Mutations in a minibinder against a viral helicase/primase complex protein

The target is a helicase/primase complex protein from unclassified viruses.

Target sequence: MNVVTMISTNNHKVYAKLRDDEGLLKLEPYFTSFDPRVIIREETPTYNSILNSYHIFSDVDTMVKWYMSLPEKSRYCHEVITPNSYGNDFMPQRFVFDIDCEKQSTSRDAMFSDFIAAIISTFMEVYCVCLSQDDIYWCDSSDDSKFSRHVYIDGYYAMNAYENKALVLLVNEKTGIRGRVSDDGIYTQNHCLRLVYSRKPNSNRIKLPYGTPRPISDYLVRLTTKPPVSKIMNKFSLPDIITDFGADKIRVDTIGITNIDVKTAVEMILRSYPQGCKFIRCIGNLLLFIRVAAADCPICKVCHNKDNTMYGYITNGEVNIMCRHSYLHTKDAKAKINVGSLNVVKTMH

Starting binder sequence: GYDEDFIYNIFRKYMIRQLNLDEDSEETDEIIDRLFEAFLEQFKKMLKMLEESDDFDGDDDERYEEFKNIMYFSMHQVVESIYDKLNR

Computed backbone of the complex, before any changes:
């Protein structure tokens, strides 16, 4: 059976894939400082597979109307925590803790009470903000074999996904509970989080609010309204980094980069990008080229004819290429390609 | 070359985008100003290395393209240095 034909309207667009054939998001440009759109990944079970569809809603109210019209037993949806049309993973977001624990010998109630206390104490230590238990809410999808909850903080927001991750790691240290944070999880590009009132295909566990239900938008990690700047927490994202940040913190490490290393790195680059560019010189750890022929850019996915926009660099023995124009032509946060490691080559000799 | 106001405007736009800063905030202006000082020092070091290269005799168009690549690489190093500290 082919993918079901998608019906789109101006306020609700549906795609089989979120990215086009060139890897660009099918998220139309948004020309204000805040993007209110919501992206949902819906799973549709078939006889022998699970098909994905991606729903882009103009606003949360449109999303909620659609979502609540789904049969309760057939809600198989995830929030897609994707940057806005011009951004990356660094949009302000709701603090979220993804608890996913196998059955333990200690009481779940006691463990969770300790976790809530750890959130409150850590938030005070890091941000000098006194949360009450009423500021913390969650939804639950636990069963006998697994304790599973999404825990949120009301009224205060993470500057970005990195701020969220940093706080979660500190809370985990206090409790010994392994809240789920991974580079490919809810804090990275293209990550998804199962939405409240949804279930997995072939599972009886519906994710349900605890206590008084809140609006569905409160269970989204992505913010749908612009938060006050004073409520955006950024201890780890910028202030501590900025306080001591100077040119010495961006020091180009040229120690140990030999002429042989440069030659090897250039060969790696030209193997991946064999036409169109000729190596000129190395400056520090920067590898500069000139364009001698038109060629497709491996990063931008367009043909560069006249512009000399590609360069390479070596960091910690890793060889990378970049394109100066990548941020003009793609909205993907990853605008570089690793083409090899000098460390592997050195150890073979 | 370019004056510092031109470079600052490019830098500001790049940092706001890459660090997801609030364009309208006074705190953003303070952050950008601090980062710009570090960037500019690094960028000038890189330009000096280019000028001291024995084969730095390309035509004006080639030199301008290298100038732009050095500028954007220097901006990228600021962003990567910030993310390296965030990921520790």

All structures and outcomes are computed rather than measured, with each effect drawn from a comparison of predicted interfaces.

L19A/L35N underperforms its parent, the starting design, in silico. Binder Leu19 originally rests on target Leu238, and Leu35 on target Ile242 and Phe245. Neither replacement holds a steady contact and the binder adopts a different pose, suggesting that this hydrophobic patch needs substantial nonpolar partners.

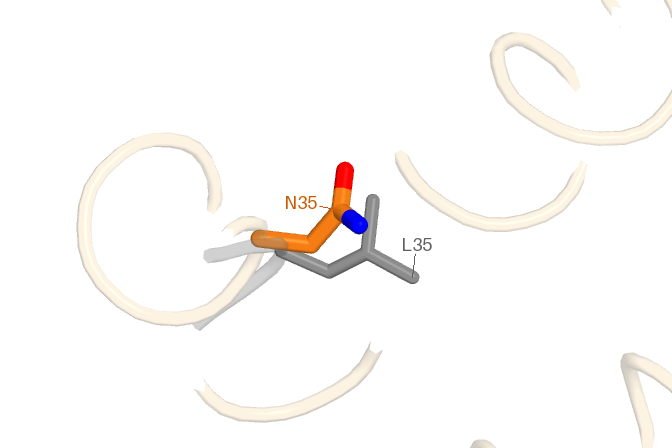
L35N, with the old binder overlaid on the new pose (old side chain gray, new orange); target residues, blue in close-ups, are too distant to appear here. In every panel, a dashed line is a polar contact in that particular model; the text counts only contacts that most of the models share.

M46I/E65Y reduces predicted binding. The branched Ile46 only grazes target Ile283 and Leu286, where methionine fitted closely. Tyr65 lies against target Asp307 and Asn308 but cannot keep the glutamate's salt bridge to target Arg324. The pose shifts, and either loss could contribute.

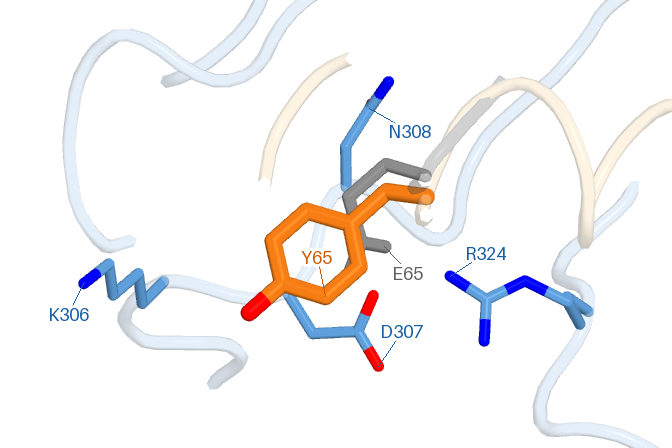
E65Y near target Asp307, Asn308 and Arg324, with the old binder overlaid on the new pose.

M49E/E66L/Y72H outperforms the starting design in silico and becomes the parent. His72 trades the tyrosine's hydrogen bond to target Tyr327 for one to Tyr311, and adds contact with target Met322. Leu66 gives up a salt bridge to target Arg281 and meets the nonpolar Ile280, while Glu49 stays on target Ile283. The smaller ring at 72 may fit better, but no mutation is tested alone.

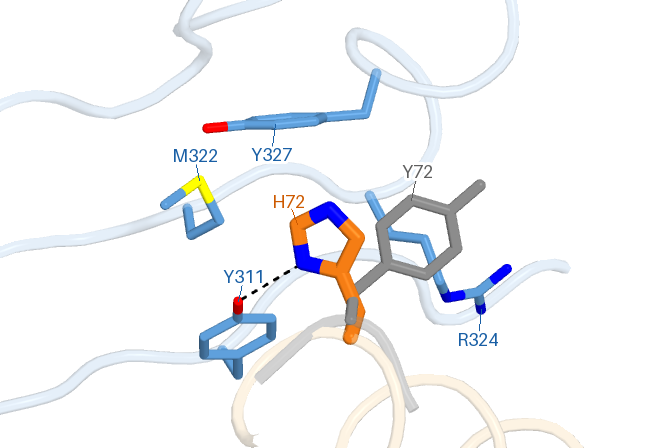
Y72H among target Tyr311, Met322, Arg324 and Tyr327.

With R17K/S81T/Y83R, predicted binding is unchanged, and the parent is kept. Lys17 and Thr81 lose hydrogen bonds to the target backbone at Tyr327 and Arg251, respectively. Arg83 gains a salt bridge to target Asp89 but also approaches the positive Lys334, so gains and losses may cancel.

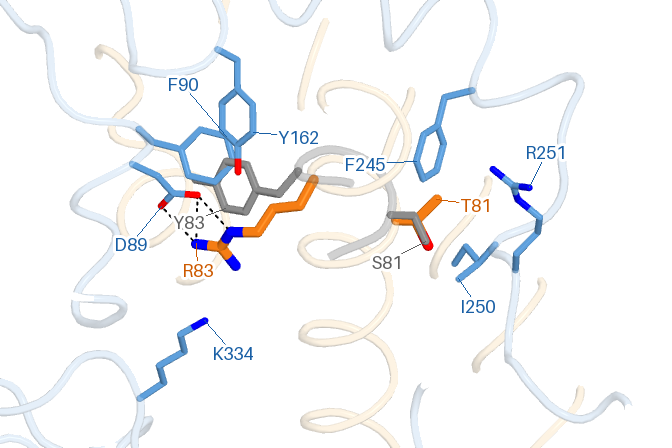
Y83R and S81T with target Asp89, Phe90, Phe245, Arg251 and Lys334.

Predicted affinity falls with R17L/I31Q/V78R. Binder Val78 sits against target Phe245 and Ile250, whereas Arg78 hardly reaches Phe245, and its charge is probably ill suited to that nonpolar surface. Gln31 also loses target Leu238 and Leu17 loses the hydrogen bond to target Tyr327, so the cost may be shared.

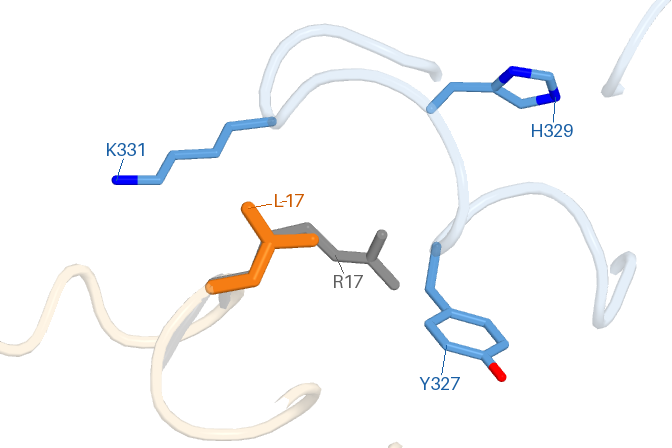
R17L near target Tyr327, His329 and Lys331, with the old binder overlaid on the new pose.

R34V/H72W is predicted to be harmful. Valine cannot reproduce the hydrogen bonds from binder Arg34 to the target backbone at Ile242 and Thr243. Trp72 reaches target Leu328 but leaves Tyr311 and Met322, perhaps because its ring is too large for the histidine's site.

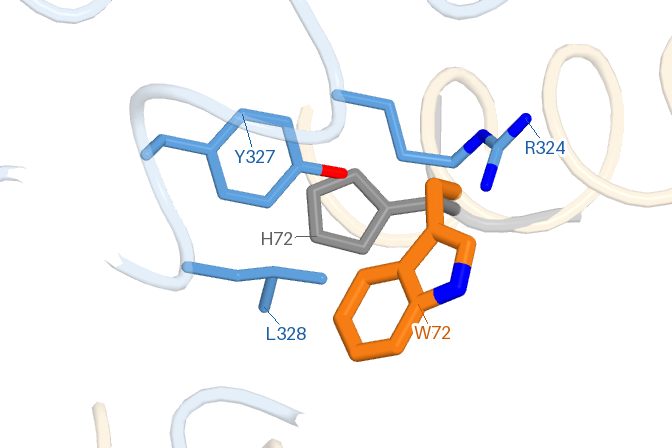
H72W with target Arg324, Tyr327 and Leu328, with the old binder overlaid on the new pose.

L35V/E65T/Q77Y underperforms in silico. The shorter Val35 loses target Phe245, and Thr65 hydrogen-bonds to target Asp307 instead of pairing with Arg324. Tyr77 exchanges a hydrogen bond to the target Arg251 backbone for contact with Ile250 and Val252. The binder shifts, and the new contacts apparently fail to compensate.

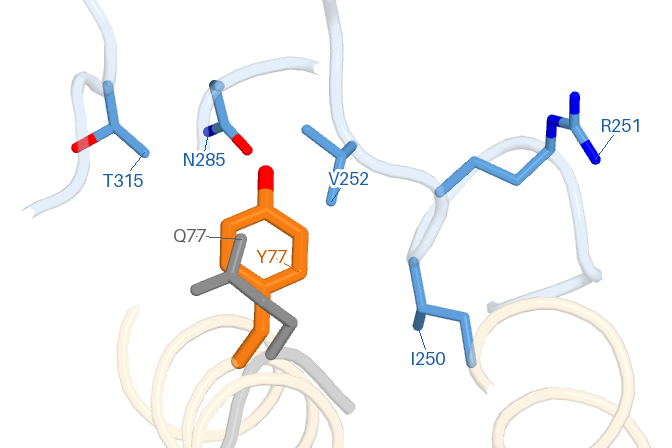
Q77Y beside target Ile250, Arg251 and Val252.

L21K/A38G lowers predicted affinity. Lys21 abandons the leucine's contact with target Leu238, and Gly38 lacks the methyl group with which alanine met target Phe245 and Gly246. Both changes remove nonpolar contact, and glycine may also loosen the binder's second helix.

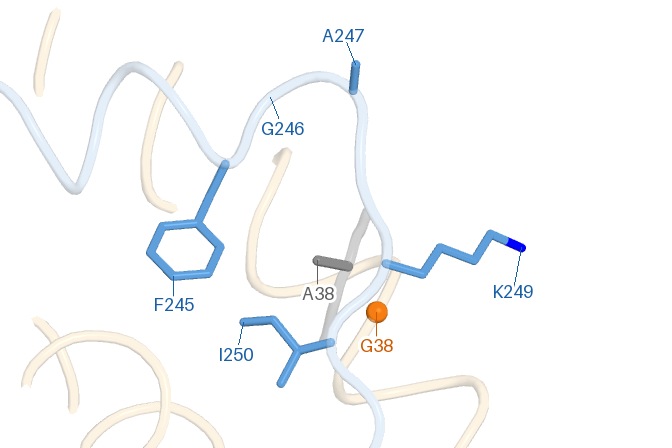
A38G opposite target Phe245, Gly246 and Ile250.

L19I/N69W/K85Y greatly reduces predicted binding. Trp69 keeps the asparagine's hydrogen bonds to the target backbone and reaches target Ile280 and Leu288, but loses the bond to target Arg324. Ile19 only brushes target Leu238, while Tyr85 adds a hydrogen bond to target Asp244. Bulk at 69 may drive the accompanying shift in pose, though the contacts do not fully explain so large a drop.

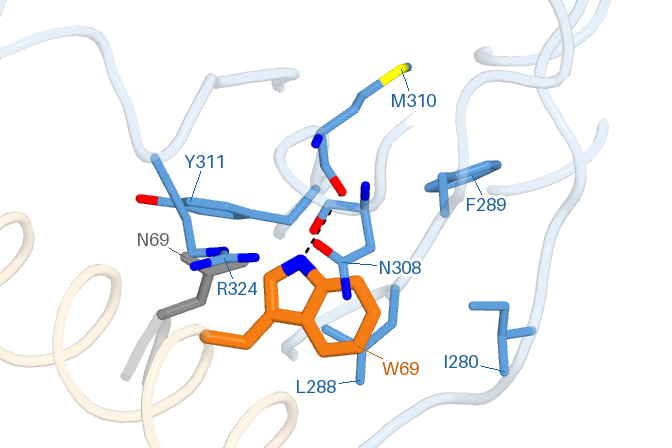
N69W among target Ile280, Leu288, Asn308, Tyr311 and Arg324.

R17E/Y83W is predicted to be harmless but brings no gain and is not retained. Glu17 loses the hydrogen bond to the target Tyr327 backbone, which again appears dispensable. Trp83 leans on target Asp89 instead of Phe90, suggesting a permissive position.

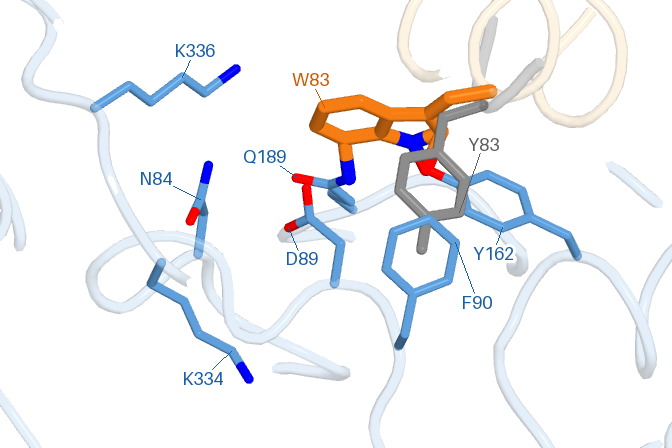
Y83W near target Asp89, Phe90 and Tyr162.

With E65F/F73N, predicted affinity falls sharply. Phe65 still touches target Asn308 but forms neither the hydrogen bond to its backbone nor the salt bridge to target Arg324. Asn73 keeps target Leu286 and Tyr311 but loses Tyr313. Removing a charge pair and an aromatic contact together plausibly explains the size of the effect.

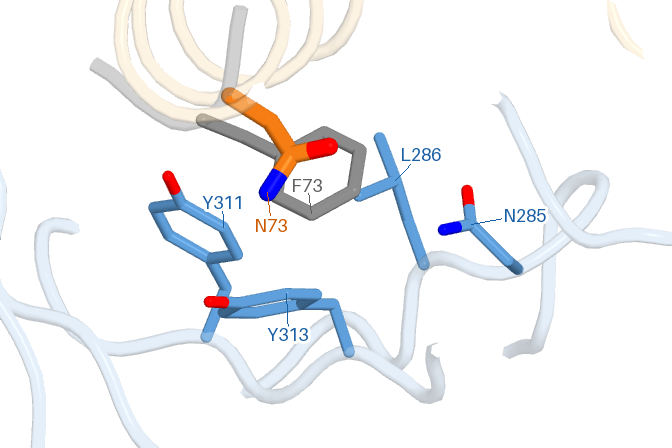
F73N with target Asn285, Leu286, Tyr311 and Tyr313.

R17V/I31Y leaves predicted binding unchanged, and the parent stands. Val17 has no lasting target contact, further evidence that the arginine contributes little. Tyr31 keeps target Ile242 and meets Pro239 in place of Leu238, so its ring seems an adequate substitute for isoleucine.

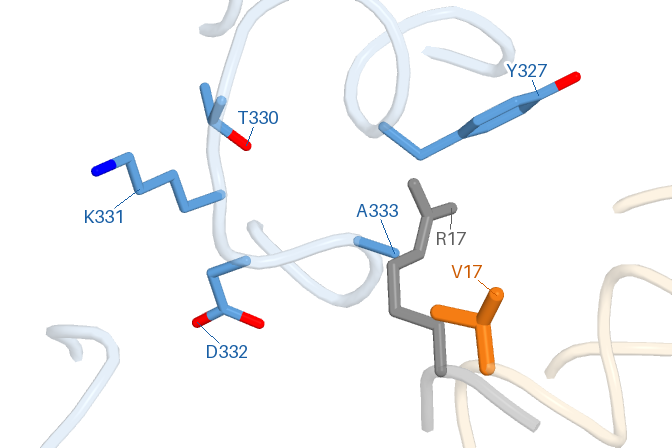
R17V near target Tyr327, Thr330 and Lys331.

The E41F/E65L/N87Q variant underperforms in silico. Phe41 contacts target Ala247 as glutamate did, and the backbone of Gln87 gains a hydrogen bond to target Gln189. Leu65 loses the polar links to target Asn308 and Arg324. This is the likeliest cause, since every variant that replaces Glu65 fares worse.

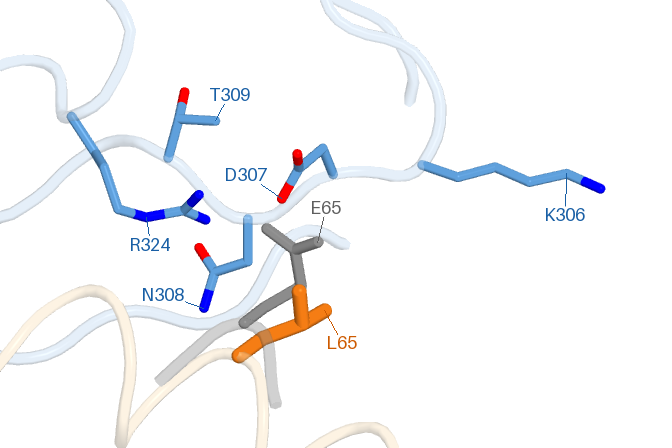
E65L beside target Asp307, Asn308 and Arg324.

Predicted binding is reduced by S53Q/K68D/F73Y. Gln53 still hydrogen-bonds to target Arg281, Asp68 replaces a like-charge approach to target Arg324 with a salt bridge, and Tyr73 adds a hydrogen bond to target Asn285. These contacts do not explain the result. Losses elsewhere might, as binder Met46 leaves target Ile283 and binder His72 leaves target Met322.

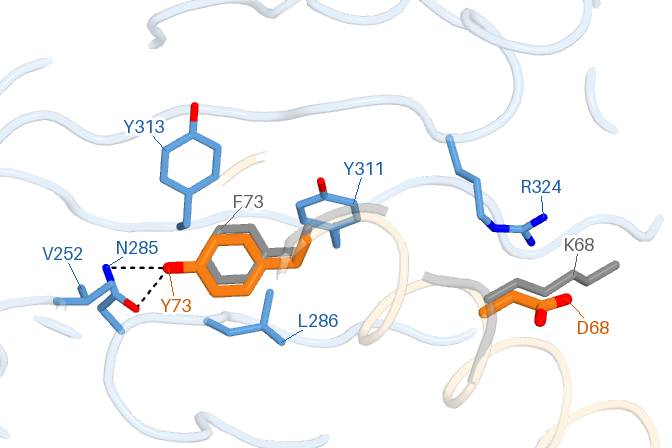
F73Y and K68D with target Asn285, Tyr311, Tyr313 and Arg324.

With Q18E/H76F, predicted affinity rises, and this variant becomes the parent. Phe76 gives up the histidine's hydrogen bond to target Tyr313 while staying against Tyr313 and Met322, an aromatic and sulfur-containing surface that should suit a nonpolar ring. Binder position 18 has no steady target contact before or after, making H76F the likelier contributor, although it is not isolated.

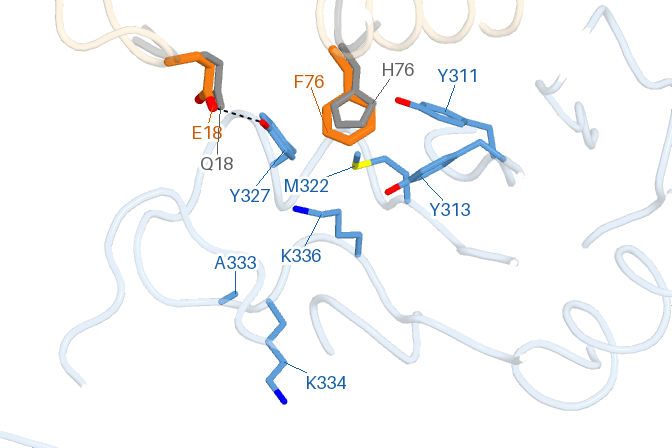
H76F and Q18E, with target residues including Tyr313, Met322 and Lys334.

K68L/F73Y has no clear effect on predicted binding and is not carried forward. Leu68 stays against target Arg324 without the lysine's positive charge, and Tyr73 again hydrogen-bonds to target Asn285. Tyrosine thus seems tolerated in this setting, and neither variant that removes the repulsion at 68 shows a benefit.

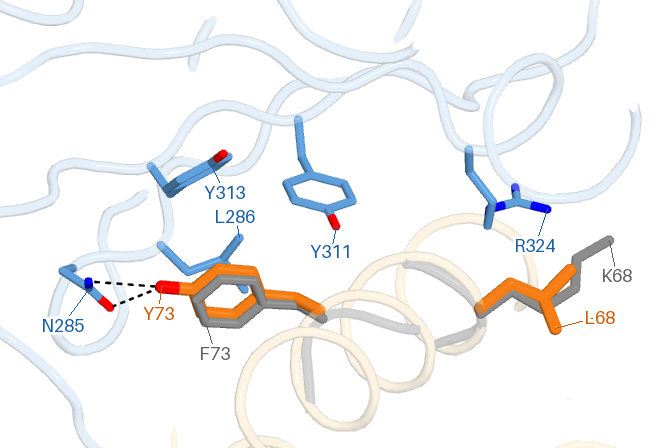
F73Y and K68L with target Asn285, Leu286, Tyr313 and Arg324.

L19V/A38E/L66F is predicted to be very harmful. The binder can no longer be placed reliably, so its new contacts are unknown. In the parent, Leu19 meets target Leu238, Ala38 lies against target Phe245 and Gly246, and Leu66 meets target Leu288. Shortening the first and enlarging the other two may disrupt all three sites.

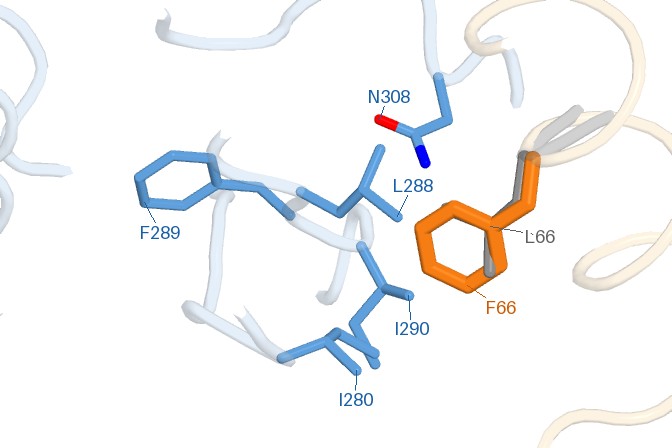
L66F near target Ile280, Leu288 and Ile290, with the variant overlaid on the parent's pose.

The best design in silico carries Q18E/M49E/E66L/Y72H/H76F, outperforms the starting design and has a confidently predicted interface.

Final binder sequence: GYDEDFIYNIFRKYMIRELNLDEDSEETDEIIDRLFEAFLEQFKKMLKELEESDDFDGDDDERYELFKNIMHFSMFQVVESIYDKLNR

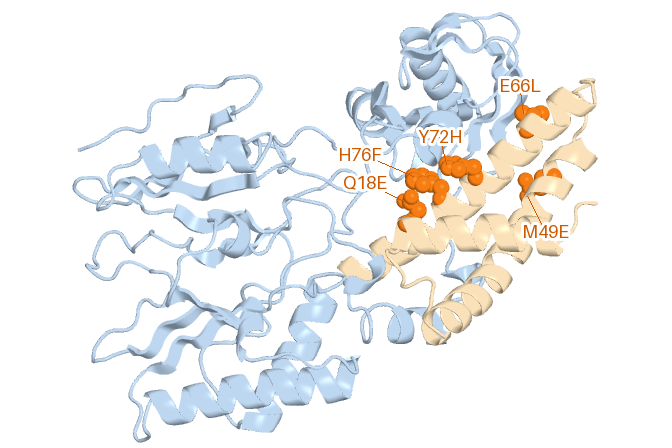
The final complex, with the target pale blue, the binder pale orange and side chains that differ from the start as orange spheres.

The predictions favor a binder that covers two largely nonpolar target surfaces, although each positional preference is inferred from combined mutations. Against target Leu238, Ile242, Phe245 and Ile250, they favor leucines at binder positions 19, 21 and 35, a small alanine at 38 and valine at 78. Against target Ile283, Leu286, Leu288, Tyr311, Tyr313 and Met322, they favor binder Met46 and Leu66, a compact hydrogen-bonding histidine at 72, and aromatic rings at 73 and 76. The preferred polar anchors are binder Arg34, which bonds to the target backbone, and binder Glu65 and Asn69, which engage target Asn308 and Arg324.

Binder positions 17 and 83 appear to tolerate variety. The predictions argue against shortening the interface leucines, placing charge at 38 or 78, putting tryptophan at 69 or 72, and replacing Glu65.